# A minibinder against an anaerobic ribonucleoside-triphosphate reductase-activating protein

Target, from Bacillota (possibly one domain of the protein): MNNNLLKVAGIIETSVNDGPGIRTVLFFQGCSINCKYCHNESIWNTEQSKNYTIKNLFLFINKKCINKKLTLSGGEPLDQYSNLIEFIKLIYKHNYDICLYTGYELDKVPQDILKYLTYLKTGPFIEKLKDSTLPFIGSKNQNFYKVIKGGGKICMREI

Starting binder, 65 residues: NREEDRRDARIALARLERALRGNLNSVDMFWIGEDGPAKPGTPEYERIARRDIEKTREKLRERAR

Here is the predicted structure of the unmutated complex.
């Protein structure tokens, strides 16, 4: 769709805490999952969000990101899947390393997206399972994967 | 990857230093701080953005070594 819009709640131009390496982080607006488990519900539900066409979001990210390493986070990026996948295809075509954070479990993540990802974090944040000693995840129920592609197959390696 | 991370850290530091001297309120983006969202152009946004940039700067200095 030529007028496809993505709702963006915010950006961190440079993060050392949102995936491997130094990354730009996009926070998408809205979350059908997080209301029960998130302390910052206002971030996911506001007039502060901005709407971007897929192309305008790419141009904006490409201007801000220093190293083509991007983390897609926020509320729930997959709640905007139909437009998100087109954005992901565009940044993948431009050689971005893409890390996706989702509150869905791996078996609920659309399979078509995996070939475009370098990293994937799955699972909702659960406060009583919080463990700040674990790399890349906030609670013990979450999993962090490196996406391995070869021989026409996709393999998820937990790290 | 360590050489790449060091290079990235040096570039990122230069950008953060420029932002600290420049106008934080001119960006089209929202910073997500520990205290919740803040709108660009408010003193709250400037305080949160400056605090978060300074924290990130310290971590980047470590990575740039």
């Amino acid at each position: 769709m030529n007028n496809n819009l993505l709702k963006v709640a915010g950006i961190i131009e440079t993060s050392v805490n949102d995936g491997p390496g130094i990354r730009t982080v996009l926070f998408f607006q809205g979350c059908s999952i997080n209301c029960k488990y998130c302390h910052n519900e206002s971030i996911w539900n506001t007039e502060q969000s901005k709407n971007y066409t897929i192309k305008n979001l790419f141009l904006f990210i490409n201007k801000k990101c220093i190293n083509k390493k991007l983390t897609l986070s926020g509320g729930e990026p997959l709640d905007q899947y139909s437009n998100l996948i087109e954005f992901i295809k565009l940044i993948y075509k431009h050689n971005y390393d893409i890390c996706l954070y989702t509150g869905y479990e791996l078996d609920k993540v659309p399979q078509d997206i995996l070939k475009y990802l370098t990293y994937l974090k799955t699972g909702p944040f659960i406060e009583k399972l919080k463990d700040s000693t674990l790399p890349f995840i906030g609670s013990k129920n979450q999993n962090f994967y490196k996406v391995i592609k070869g021989g026409g197959k996709i393999c998820m390696r937990e790290i | 990857n360590r050489e790449e991370d060091r290079r990235d850290a040096r570039i990122a530091l230069a950008r953060l230093e420029r932002a600290l001297r420049g106008n934080l309120n001119s960006v089209d983006m929202f910073w997500i701080g520990e205290d919740g969202p803040a709108k660009p152009g408010t003193p709250e946004y400037e305080r949160i953005a400056r605090r978060d940039i300074e924290k990130t700067r310290e971590k980047l200095r470590e990575r740039a070594r």

The binder met the target with two helices and the loop between them. Its first helix lay against target Ile66 and Asn67, and its second against Thr14, Val16 and Ile22. The loop ran along the target strand bearing Ala9, Gly10 and Ile11, and reached toward Phe27 and Ile43. All structures and binding effects here were computed from models, and none was measured.

## The strand edge and the first helix

The first trial was p.Phe30Leu, in the loop. Binder Phe30 rested on target Ala9, Gly10 and Lys50, and its backbone hydrogen-bonded to that of target Ile11. Predicted affinity was essentially unchanged, and Phe30 stayed. Leucine lost the packing but kept the hydrogen bond, suggesting that a smaller hydrophobe could still support the backbone pairing.

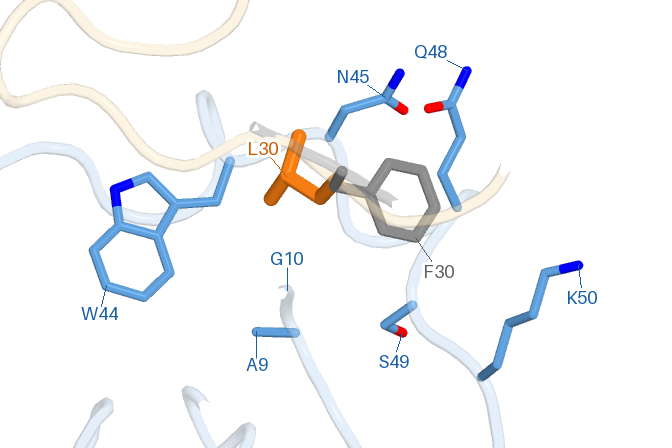
The p.Phe30Leu site near target Ala9, Gly10 and Lys50, with the old side chain gray, the new one orange and target residues blue. Throughout, dashed lines are the polar contacts of just the one model drawn; a bond that most other predictions lack is treated as absent in the text.

Next, p.Ala12Asn replaced a first-helix alanine that touched target Thr14. Predicted affinity decreased sharply, and the mutation was dropped. The variant could not be placed reliably on the target, so one can only guess that a larger, polar side chain fitted poorly there.

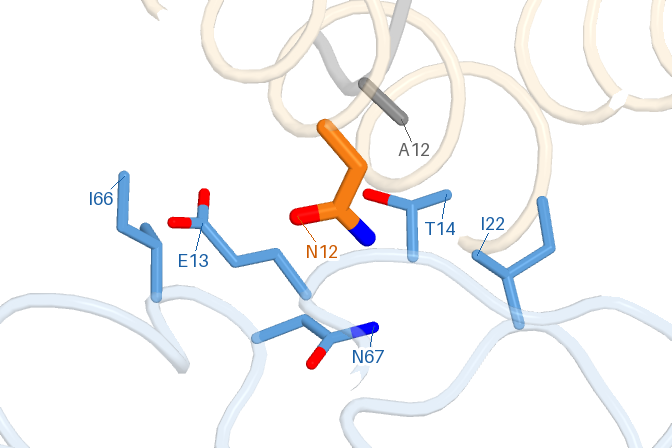
The p.Ala12Asn site with target Glu13, Thr14 and Ile22.

In the same helix, p.Ala14Pro changed a residue with no consistent target contact. Predicted affinity increased, and this design became the baseline. The proline made no consistent contact either, while binder Ala12 left target Thr14 and binder Pro37 left target Gln48. Proline usually distorts a helix and may have adjusted this one, but the contacts do not explain the gain.

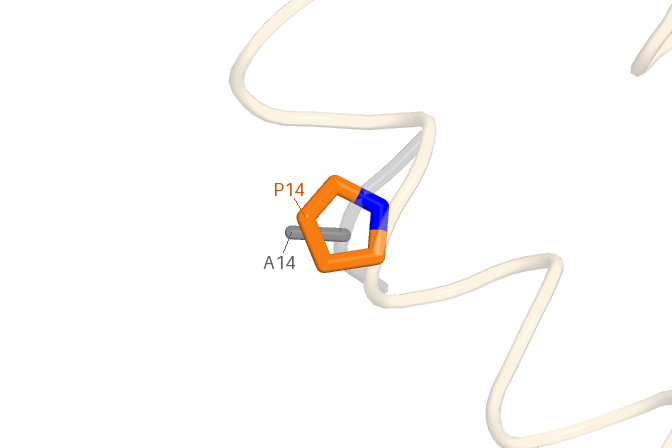
The p.Ala14Pro site, with no target residue near enough to draw.

## The loop and the second helix

Loop residue Ile32, which now lay against target Phe27 and Trp44, was the site of p.Ile32Met. An increase in predicted affinity made this the new baseline. Methionine touched only Trp44, but binder Phe30 gained target Phe27, and binder Asp28 formed a backbone hydrogen bond with target Ile11. A flexible, unbranched side chain may have let the loop settle along the strand.

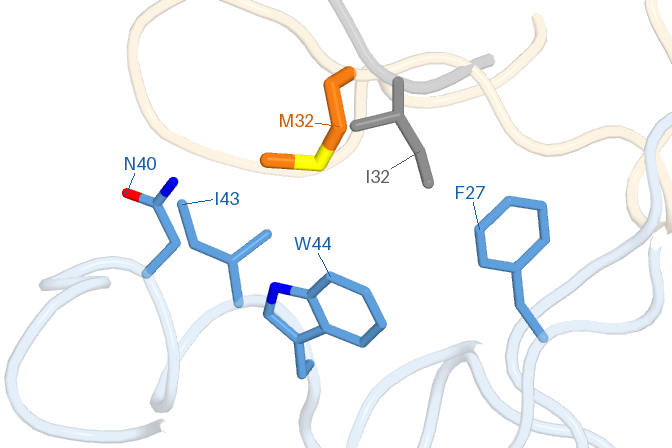
The p.Ile32Met site with target Phe27, Ile43 and Trp44.

In the second helix, p.Arg63His replaced an arginine that lay across target Val16 and Ile22 and hydrogen-bonded to the Gly21 backbone. The result was a large decrease in predicted affinity, so arginine remained. Histidine held no lasting contact, the binder shifted, and its Asp28 lost the strand pairing. Histidine probably lacked the reach to cover these nonpolar residues.

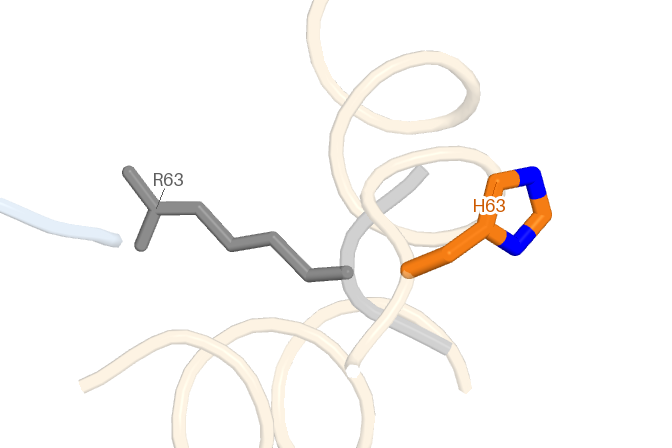
The p.Arg63His site, with the baseline superposed on the variant's pose and no target residue near enough to draw.

Back in the loop, p.Val27Pro altered a valine that leaned on target Lys50. Predicted affinity increased, and the proline joined the baseline. Its backbone hydrogen-bonded to Lys50, while binder Met29 gained packing on target Ile11 and binder Thr56 on target Thr14. Trading simple packing for a polar link to the lysine may have seated the loop better.

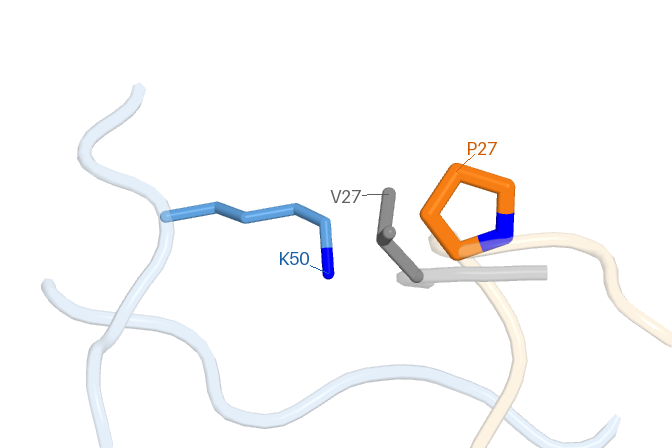
The p.Val27Pro site with target Lys50.

## The helices

The mutation p.Ala19Met lengthened a first-helix residue that had no regular partner on the target. Predicted affinity held level, and alanine was retained. Methionine only grazed target Glu13, which also gained a salt bridge from binder Arg15. These contacts were probably too peripheral to matter.

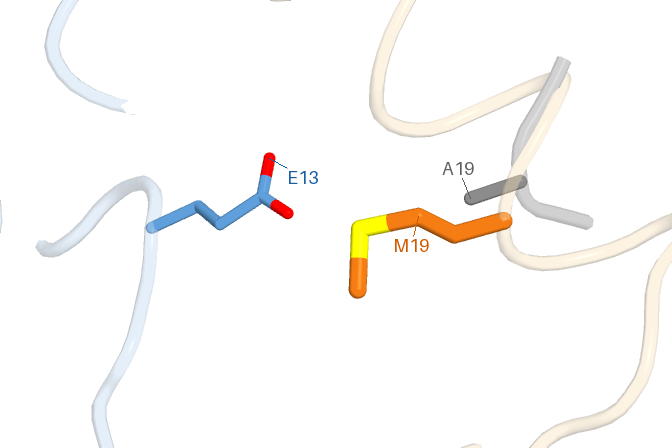
The p.Ala19Met site with target Glu13.

In the second helix, p.Leu60Asp put an acid where leucine had nestled against target Thr14 and Ile22. Predicted affinity decreased steeply, and leucine stayed. Aspartate found no stable partner, the binder moved, and its loop lost several contacts with the strand. A short, charged side chain was presumably a poor cover for this largely nonpolar patch.

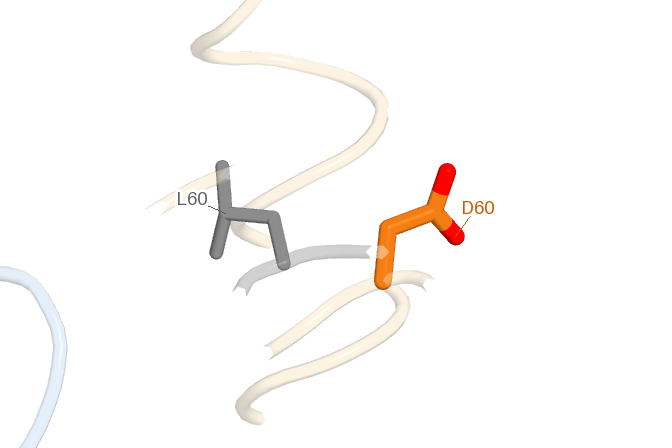
The p.Leu60Asp site, with the baseline superposed on the variant's pose and no target residue near enough to draw.

With p.Leu60Arg, the same leucine on target Thr14 and Ile22 gave way to a long, positive side chain. This too brought a large decrease in predicted affinity and was discarded. No dependable binding arrangement emerged. Since both charges were costly, the position probably needed a hydrophobe.

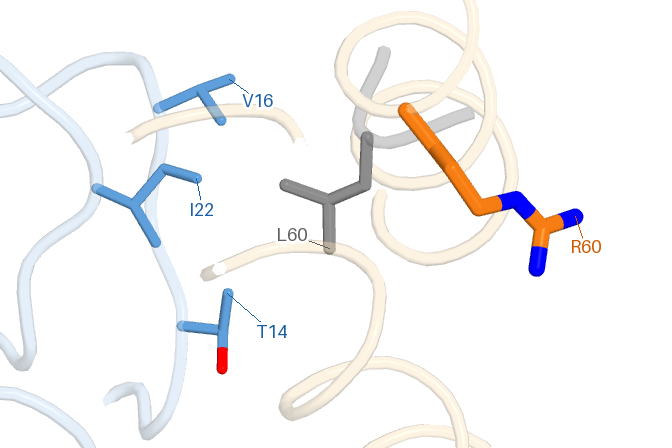
The p.Leu60Arg variant superposed on the baseline's pose, with target Thr14, Val16 and Ile22.

## The aromatic patch and target Ile66

The loop mutation p.Pro37Phe replaced a proline resting on target Ile43. Predicted affinity decreased greatly, so proline was kept. The new ring reached target Phe27 and Trp44, but the binder shifted, breaking the pairing between its Asp28 and target Ile11. The ring may have competed for a patch that binder Phe30 and Met32 already occupied, or the loop may have needed proline's stiffness.

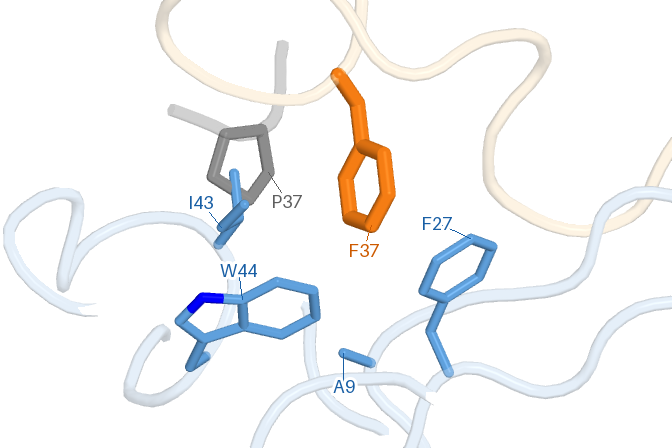
The p.Pro37Phe site with target Phe27, Ile43 and Trp44.

In the first helix, p.Ile11Phe enlarged the side chain that packed against target Ile66. A sharp decrease in predicted affinity left the baseline as it was. Phenylalanine scarcely reached Ile66, the binder slid, and its Arg15 lost a hydrogen bond to the target Lys64 backbone. Shape seemed to matter here beyond hydrophobicity alone.

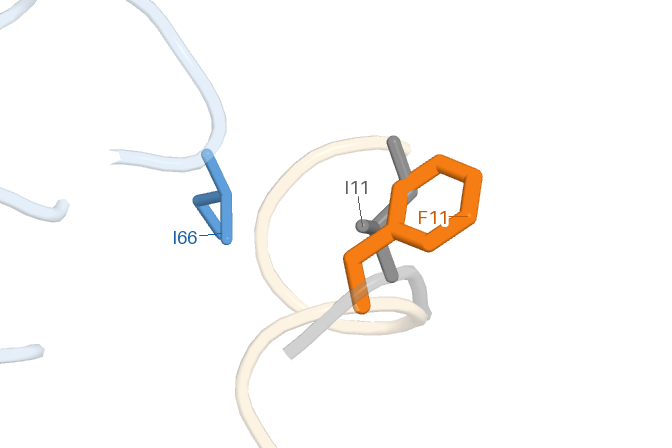
The p.Ile11Phe site with target Ile66.

The trial of p.Phe30Glu revisited binder Phe30, which by now covered target Ala9, Gly10, Ile11, Phe27 and Trp44 and still paired with the Ile11 backbone. Predicted affinity decreased drastically, and the mutation was set aside. In the altered pose, glutamate touched only target Gln48, and both it and binder Asp28 lacked the strand pairing. Leucine had been tolerated on an earlier baseline, so nonpolar character was probably more important than the ring itself.

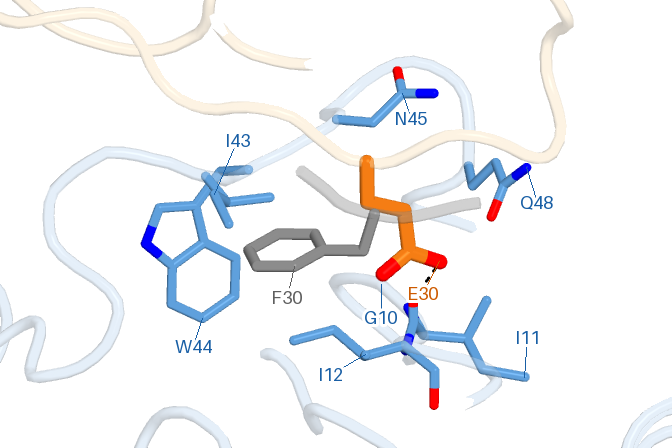
The p.Phe30Glu site with target Gly10, Ile11, Trp44 and Gln48.

Next door, p.Trp31Tyr exchanged an aromatic residue that made no persistent target contact. Predicted affinity hardly moved, and tryptophan stayed. Tyrosine did not engage the target either, which likely explained the indifference.

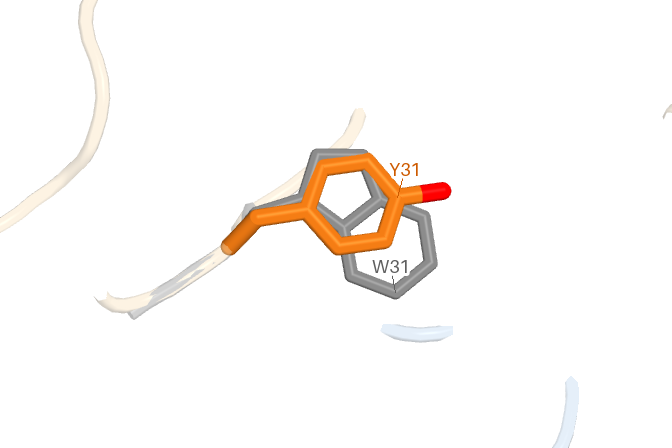
The p.Trp31Tyr site, with no target residue near enough to draw.

## Charged and polar neighbors

The mutation p.Pro27Asp replaced the loop proline whose backbone hydrogen-bonded to target Lys50. There was no appreciable change in predicted affinity, so proline remained. Aspartate packed against Lys50 and formed a salt bridge with it. Proline's rigidity thus seemed dispensable, and either kind of polar link may have served.

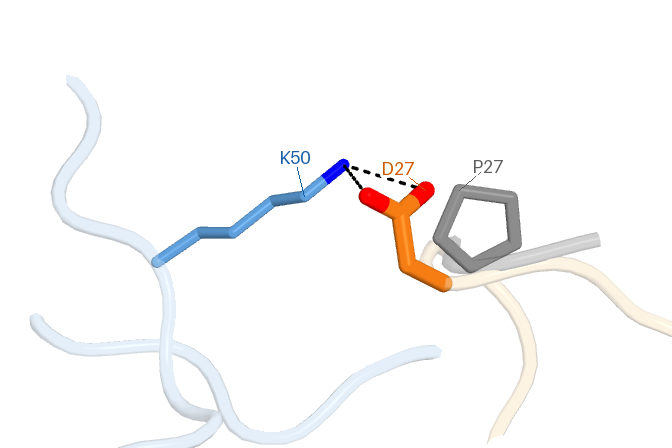
The p.Pro27Asp site with target Lys50.

In the second helix, p.Lys59Arg changed a lysine lying on target Val16. Predicted affinity stayed about the same, and lysine was retained. Arginine preserved the packing and added a hydrogen bond to target Asn17, which perhaps gained little over bonding to water.

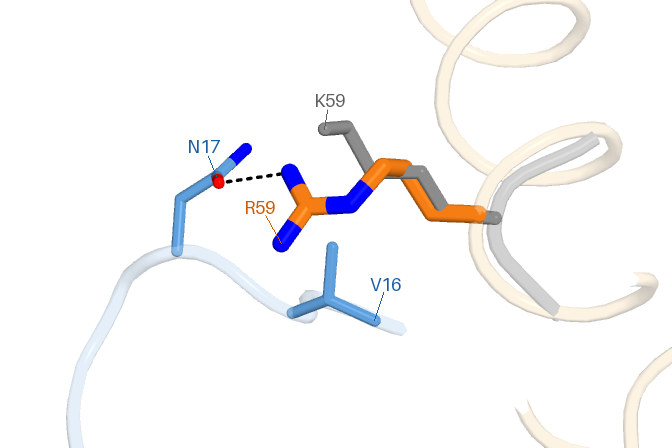
The p.Lys59Arg site with target Val16 and Asn17.

In the loop, p.Met29Arg replaced a methionine that lay against target Ile11 and Glu13. Predicted affinity decreased, and methionine stayed. Arginine formed a salt bridge with Glu13 but gave up the packing, and binder Thr56 and Leu60 both lost target Thr14. The ion pair apparently did not repay those losses.

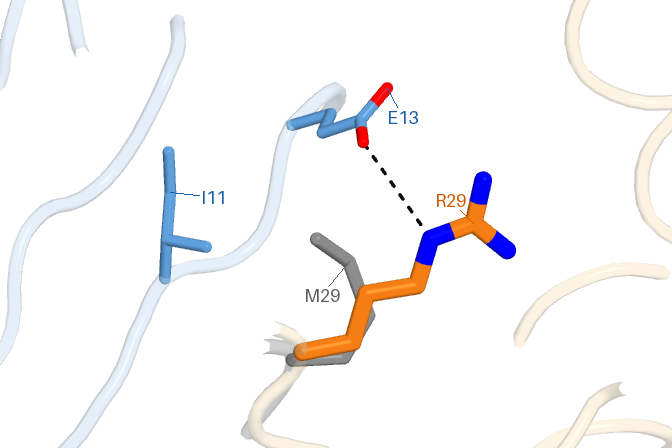
The p.Met29Arg site with target Ile11 and Glu13.

## What the target wants

The best design carried p.Ala14Pro, p.Val27Pro and p.Ile32Met. Its predicted affinity was far higher than that of the start, and its interface was modelled with confidence.

Final binder: NREEDRRDARIALPRLERALRGNLNSPDMFWMGEDGPAKPGTPEYERIARRDIEKTREKLRERAR

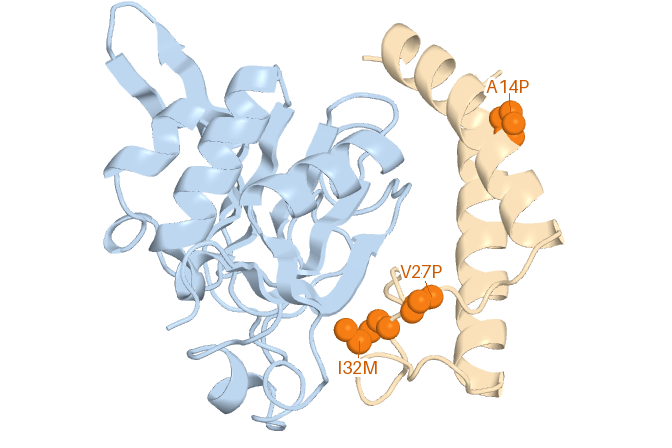
The final complex, with the target pale blue, the binder pale orange and side chains that differ from the start as orange spheres.

The predictions favored a loop paired with the target Ile11 backbone through binder positions 28 and 30. Around that pairing they favored a hydrophobe at 30, methionines at 29 and 32, and proline at 37. Either proline or aspartate served at 27, opposite target Lys50.

In the second helix, they favored leucine at 60 on target Thr14 and Ile22, the long arginine at 63 across Val16 and Ile22, and lysine or arginine at 59. In the first, they favored isoleucine at 11 against target Ile66, alanine at 12 and, for unclear reasons, proline at 14. Binder Glu4, Asp8 and Arg15 made polar links to target Lys69, Asn67 and Lys64, respectively, but were never mutated.

The models argued against charge at binder positions 29, 30 and 60, phenylalanine at 11 or 37, asparagine at 12 and histidine at 63. New salt bridges and side-chain hydrogen bonds offered little predicted benefit compared with preserving the nonpolar fit and the backbone pairing.